# Nanobody substitutions against the archaeal protein DRN89_00065

An arginine sits on a strand of the UPF0179 protein DRN89_00065, offering both a positive charge and a long stem to pack against. This archaeal protein is the target, and the binder is a nanobody. All structures and binding effects here come from computation, not measurement.

Target: MSEKKITTFVGEAQAIEGLTFVFVGKTTECDECKLKPVCIDNLEKGRVYRVVSVKDKVHSCPIHKDHVRLVEVEIAPIDVLIDPNLAYEGAIITFTPLLCHEERCKYYRYCHPPGLNPGEKCRIIKVKKKVQCPIDGVLMKATVIPQL

Starting nanobody: QVQLQESGGGLVQAGGSLTLSCAVSGLTSYIDDYGWFRQAPGKEREFVAAIRVGGGDTYYTDSVKGRFTISRDNAKNTVFLQMNSLKPEDTAVYYCAAEIAAFGPPPDEADDFSYWGQGTQVTVSS

Numbering is sequential along each chain, not by an antibody scheme. At the start, that arginine, target R50, forms a salt bridge with binder D32 in CDR1, while CDR3 lies against target P77 and its surroundings. Each mutant is compared with the template, the best design so far.

## G55R

What does an arginine in CDR2 do?

Prediction: Affinity increases, and G55R joins the template. Glycine only grazes target I16, whereas arginine packs against I16 and L19, probably using its long stem to cover these hydrophobic side chains. Binder Y30 also gains contact with target E3.

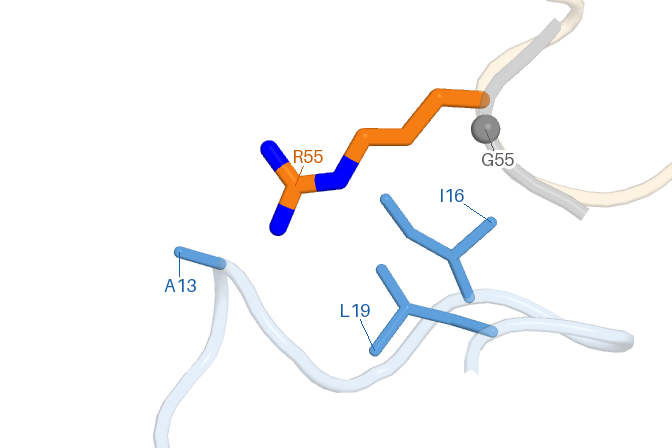
G55R near target A13, I16 and L19, with the old side chain gray, the new one orange and target residues blue. Throughout, dashed lines are the polar contacts of just the one model drawn; the description keeps to bonds found in a majority of the models.

## Y30G

How does removing a CDR1 aromatic ring affect binding?

Prediction: Y30G impairs binding. Tyrosine rests against target E3, P77, I125 and I145, while glycine merely brushes M1 and R50. New salt bridges to target K129 and K141 apparently cannot offset the missing ring and the lost bridge to K128.

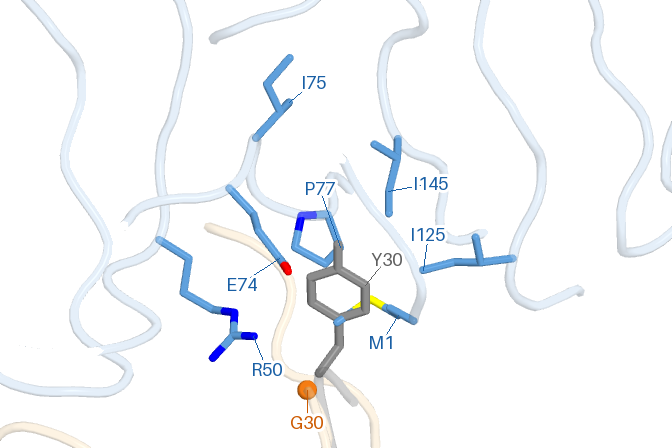
Y30G with target R50, P77, I125 and I145.

## R55S

What if the CDR2 arginine becomes serine?

Prediction: Affinity falls sharply. Arginine packs on target I16 and L19, but the serine mutant has no reliable pose. Lost packing may be only part of the reason, since the starting design docks with glycine here.

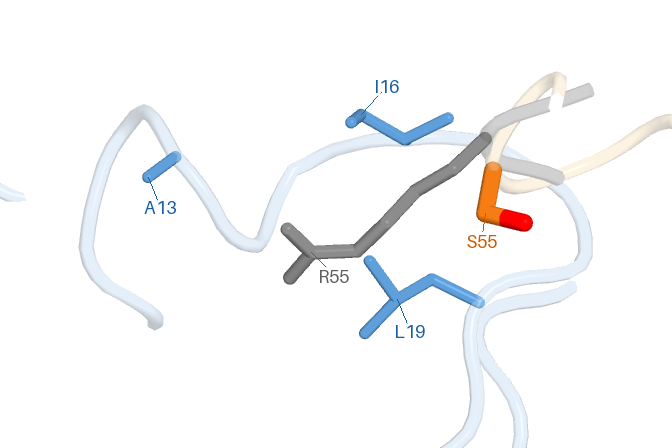
R55S with target A13, I16 and L19.

## D32N

What follows from neutralizing this CDR1 aspartate?

Prediction: D32N outperforms the template in silico and is kept. The salt bridge to target R50 becomes a hydrogen bond. Binder A102 and D111 gain packing on target T20 and K129, respectively, although Y30 leaves target P77. A neutral amide may let the loops settle better.

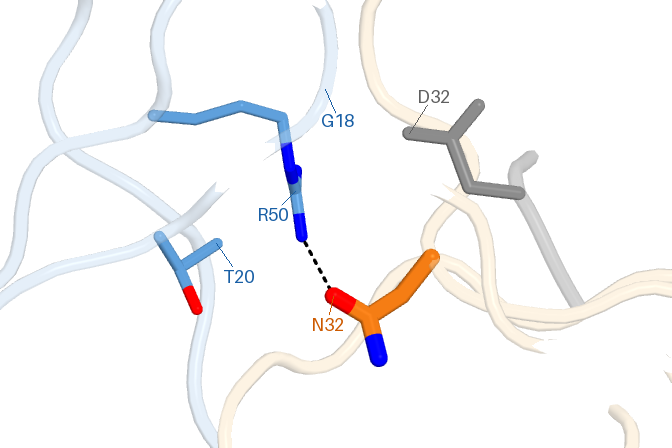
D32N with target G18, T20 and R50.

## A101L

How does a larger hydrophobic residue fare in CDR3?

Prediction: A101L is severely damaging. Alanine nestles against target I78 and D79, and with leucine no dependable pose emerges. The space probably cannot hold the larger, branched side chain.

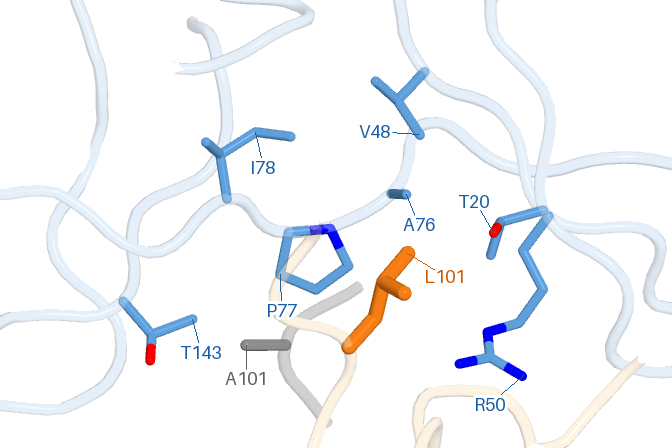
A101L with target R50, A76, P77 and I78.

## F103G

What happens without the CDR3 phenylalanine?

Prediction: F103G is tolerated, and the template stays. Packing on target T20, F21, V22, V48 and P114 disappears, while the backbone hydrogen bond to R109 survives. The contacts do not explain why losing so much costs so little.

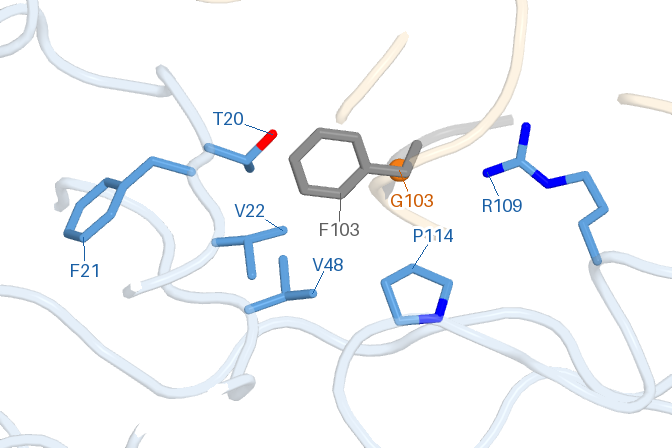
F103G with target T20, F21, V22, V48, R109 and P114.

## N32P

How does proline compare with the CDR1 asparagine?

Prediction: Affinity is essentially unchanged, so asparagine stays. The hydrogen bond to target R50 goes, and proline makes no persistent contact. That bond therefore seems dispensable in this template.

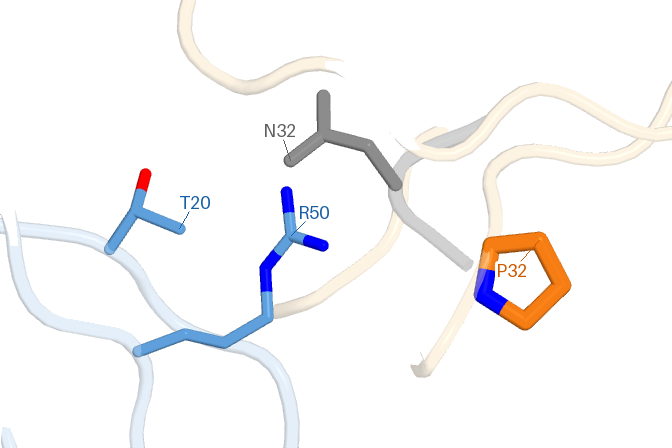
N32P with target T20 and R50.

## G54R

What does a second arginine in CDR2 do?

Prediction: Affinity decreases steeply. Glycine lightly touches the target from I16 to L19, while the arginine mutant cannot be placed with confidence. The loop may need glycine's small size or backbone freedom here.

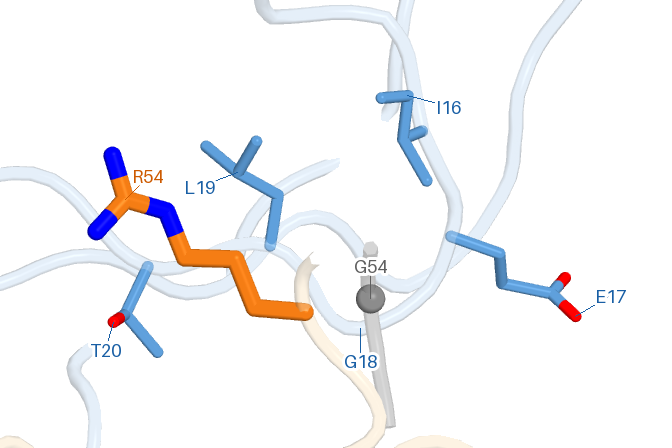
G54R with target I16, E17, G18, L19 and T20.

## A102K

What comes of adding a positive charge to CDR3?

Prediction: A102K underperforms by a wide margin in silico. Alanine packs on target T20 and makes a backbone-to-backbone hydrogen bond with P77. Lysine trades these for packing on P77 and D79 and a salt bridge to D79, but lies near the like-charged target K128. Binder N32 and R55 also lose hydrogen bonds, suggesting wider disruption than one salt bridge can repay.

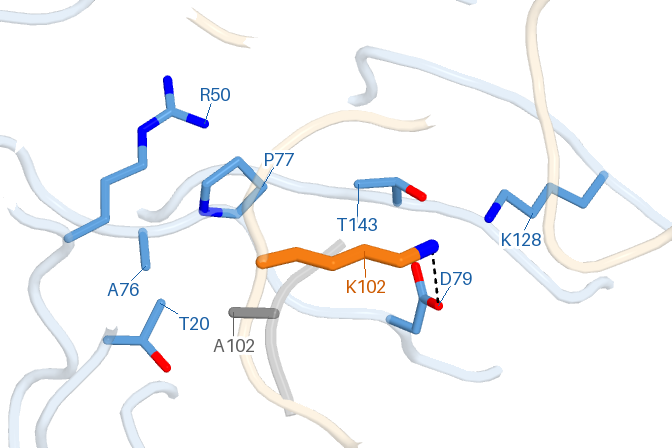
A102K with target T20, P77, D79 and K128.

## F103Q

What if the CDR3 phenylalanine becomes polar?

Prediction: Affinity holds about level, and phenylalanine stays. Glutamine keeps neither the ring's packing nor the backbone bond to target R109. As with glycine, the rest of the interface seems able to manage without the ring.

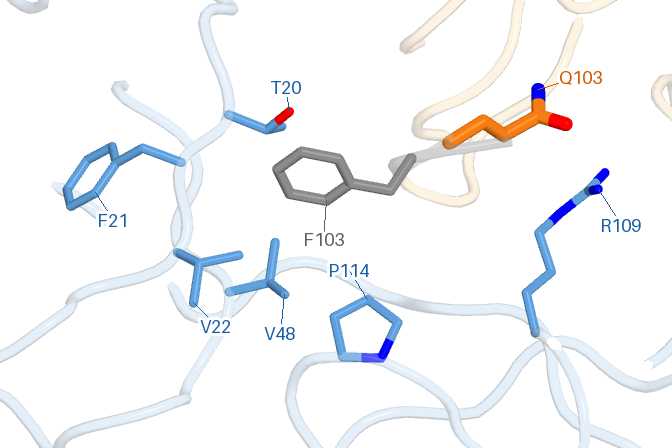
F103Q with target T20, F21, V22, V48, R109 and P114.

## S29H

How does histidine behave in CDR1?

Prediction: S29H makes little difference and is not adopted. Serine only skims target R50, V52 and E74, whereas histidine packs on V52 and hydrogen-bonds to E74. These additions bring no clear benefit, perhaps because water competes for the same polar groups.

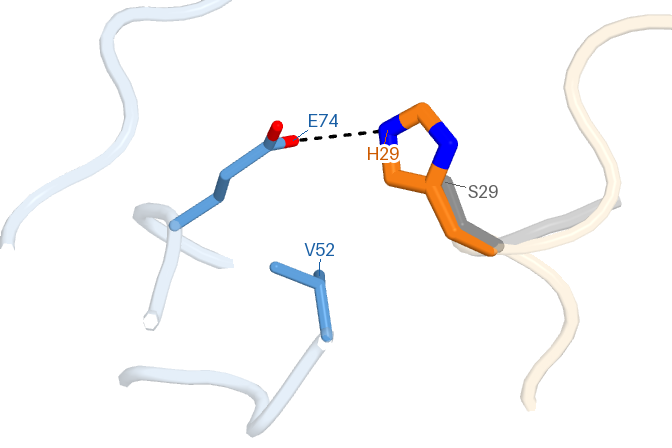
S29H with target V52 and E74.

## V53G

What is the effect of trimming a CDR2 valine?

Prediction: Affinity falls. Valine sits against target G18, and glycine has no lasting contact. Binder Y30 gains packing, but N32 loses its bond to target R50. Valine may help position the neighboring loops as well as covering G18.

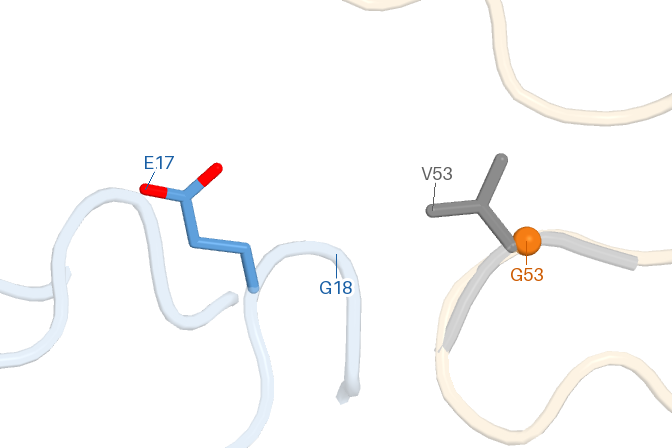
V53G with target E17 and G18.

## L27V

Does shortening a CDR1 leucine matter?

Prediction: L27V is tolerated without improving on the template. Leucine touches target M1, and valine no longer does so consistently. This contact at the end of the target chain probably contributes little.

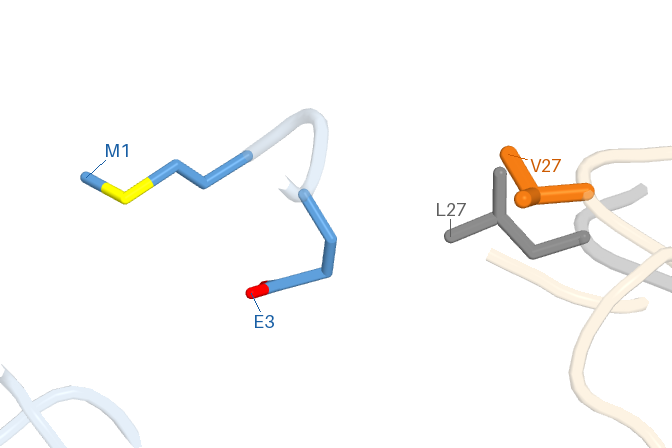
L27V with target M1 and E3.

## L27F

What about an aromatic ring at the same position?

Prediction: Affinity stays much the same, and leucine remains. Phenylalanine packs on target M1 just as leucine does. Together with valine, this suggests that hydrophobic size matters little here.

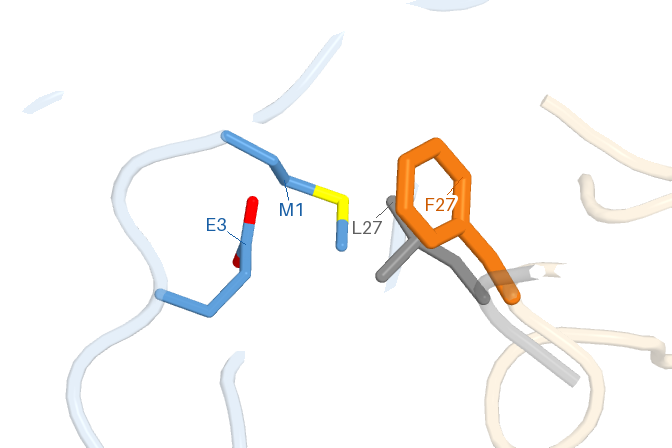
L27F with target M1 and E3.

## F103Y

What does a hydroxyl on the CDR3 ring change?

Prediction: F103Y is roughly neutral and is not carried forward. Tyrosine retains packing on target V22 and P114 but loses T20, F21, V48 and the backbone bond to R109. Binder P105 now rests on target R109. Position 103 appears permissive across very different side chains.

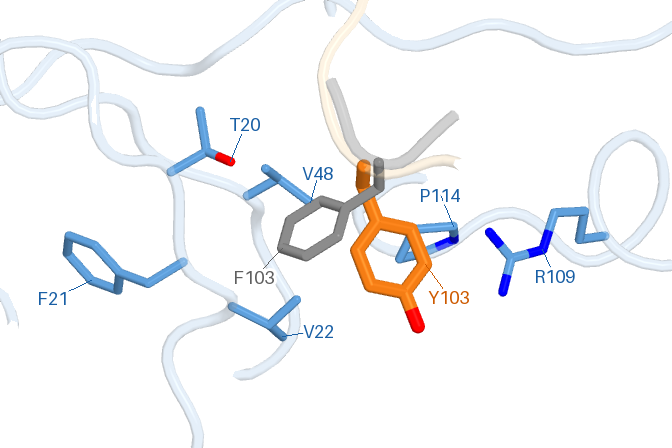
F103Y with target T20, F21, V22, V48, R109 and P114.

## G54N

How does asparagine fare in place of this CDR2 glycine?

Prediction: G54N greatly impairs binding. Asparagine packs on target L19, which glycine only grazes. However, binder R55 loses its packing on target I16 and its hydrogen bond to the A13 backbone, and binder N32 lets go of target R50. As with arginine, a side chain here seems to upset the loop's fit.

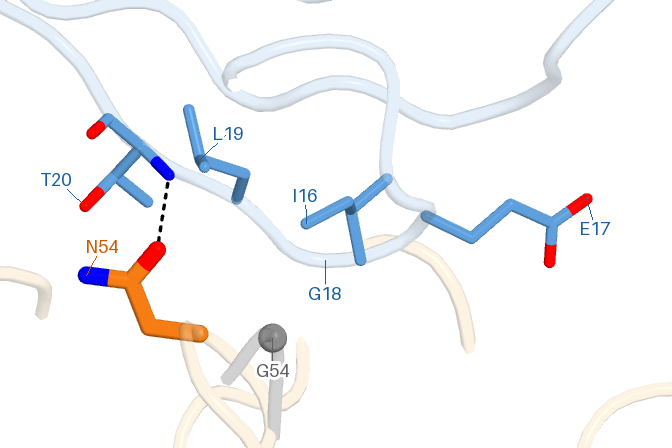
G54N with target I16, E17, G18, L19 and T20.

## I31P

What does proline do at position 31 of CDR1?

Prediction: I31P is advantageous and enters the template. Both isoleucine and proline make only glancing contact with target R50. Nearby, binder S29 gains hydrogen bonds to target R50 and E74 and packs on P77, while contacts with M1, E17 and D79 are lost elsewhere. Proline probably acts indirectly, by restricting the shape of CDR1.

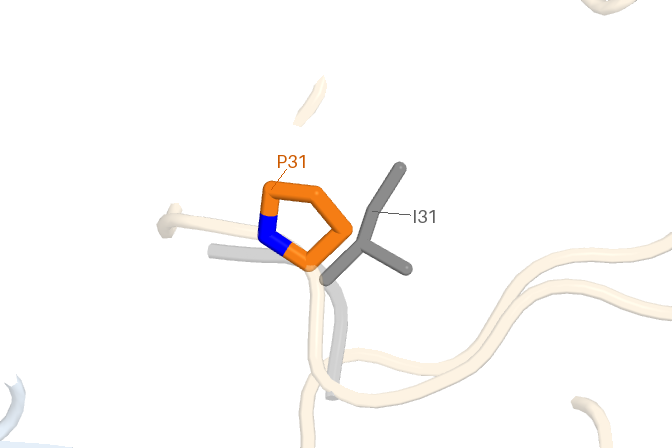
I31P, with no target residue near enough to be drawn.

## N32V

What if the CDR1 asparagine becomes valine?

Prediction: Affinity decreases, so asparagine stays. It packs on and hydrogen-bonds to target R50, whereas valine makes no stable contact. The pose shifts, and binder S29 loses target R50, E74 and P77, although Y30 gains packing. Since N32P is tolerated in the earlier template, the cost may lie more in this rearrangement than in the single lost bond.

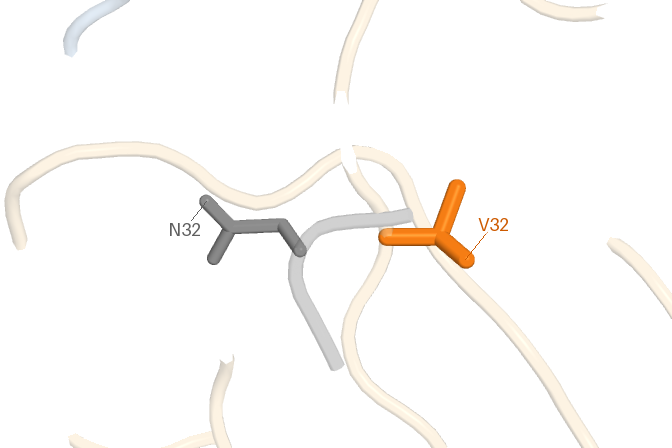
N32V, with the old binder overlaid on the new pose and no target residue near enough to be drawn.

## The resulting design

The best design is I31P/D32N/G55R. It far outperforms the starting nanobody in silico, and its interface is modelled with confidence.

Final nanobody: QVQLQESGGGLVQAGGSLTLSCAVSGLTSYPNDYGWFRQAPGKEREFVAAIRVGRGDTYYTDSVKGRFTISRDNAKNTVFLQMNSLKPEDTAVYYCAAEIAAFGPPPDEADDFSYWGQGTQVTVSS

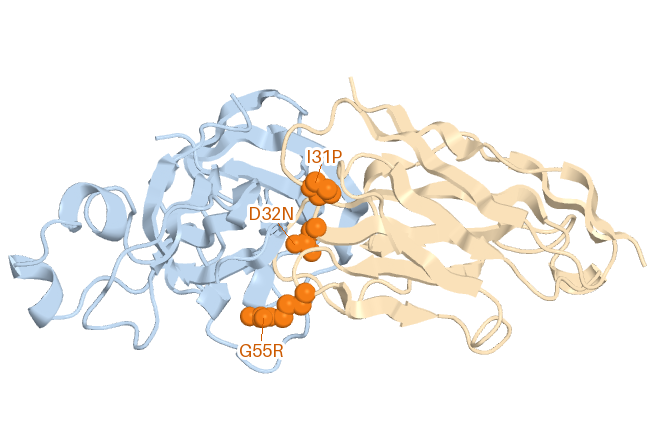
The whole final complex, with the target pale blue, the binder pale orange and side chains that differ from the start as orange spheres.

## What this target wants from a binder

The predictions favor a CDR1 shaped around target R50 and E74. Binder S29 hydrogen-bonds to both, neutral N32 bonds to R50, and proline at 31 seems to set the loop. The ring of Y30, which finally lies across target E17, G18, R50 and V52, is worth keeping.

In CDR2, they favor valine at 53, glycine at 54 and arginine at 55, whose long side chain covers target I16 and L19. In CDR3, they favor small alanines at 101 and 102, lying against target I78 and T20, with a backbone bond to P77. Binder E99 and D111 form salt bridges with target K128 and K129, though neither is tested by substitution.

Binder positions 27 and 103 tolerate every replacement tried. The changes to avoid are larger residues at 54, 101 or 102, glycine at 30 or 53, serine at 55 and valine at 32.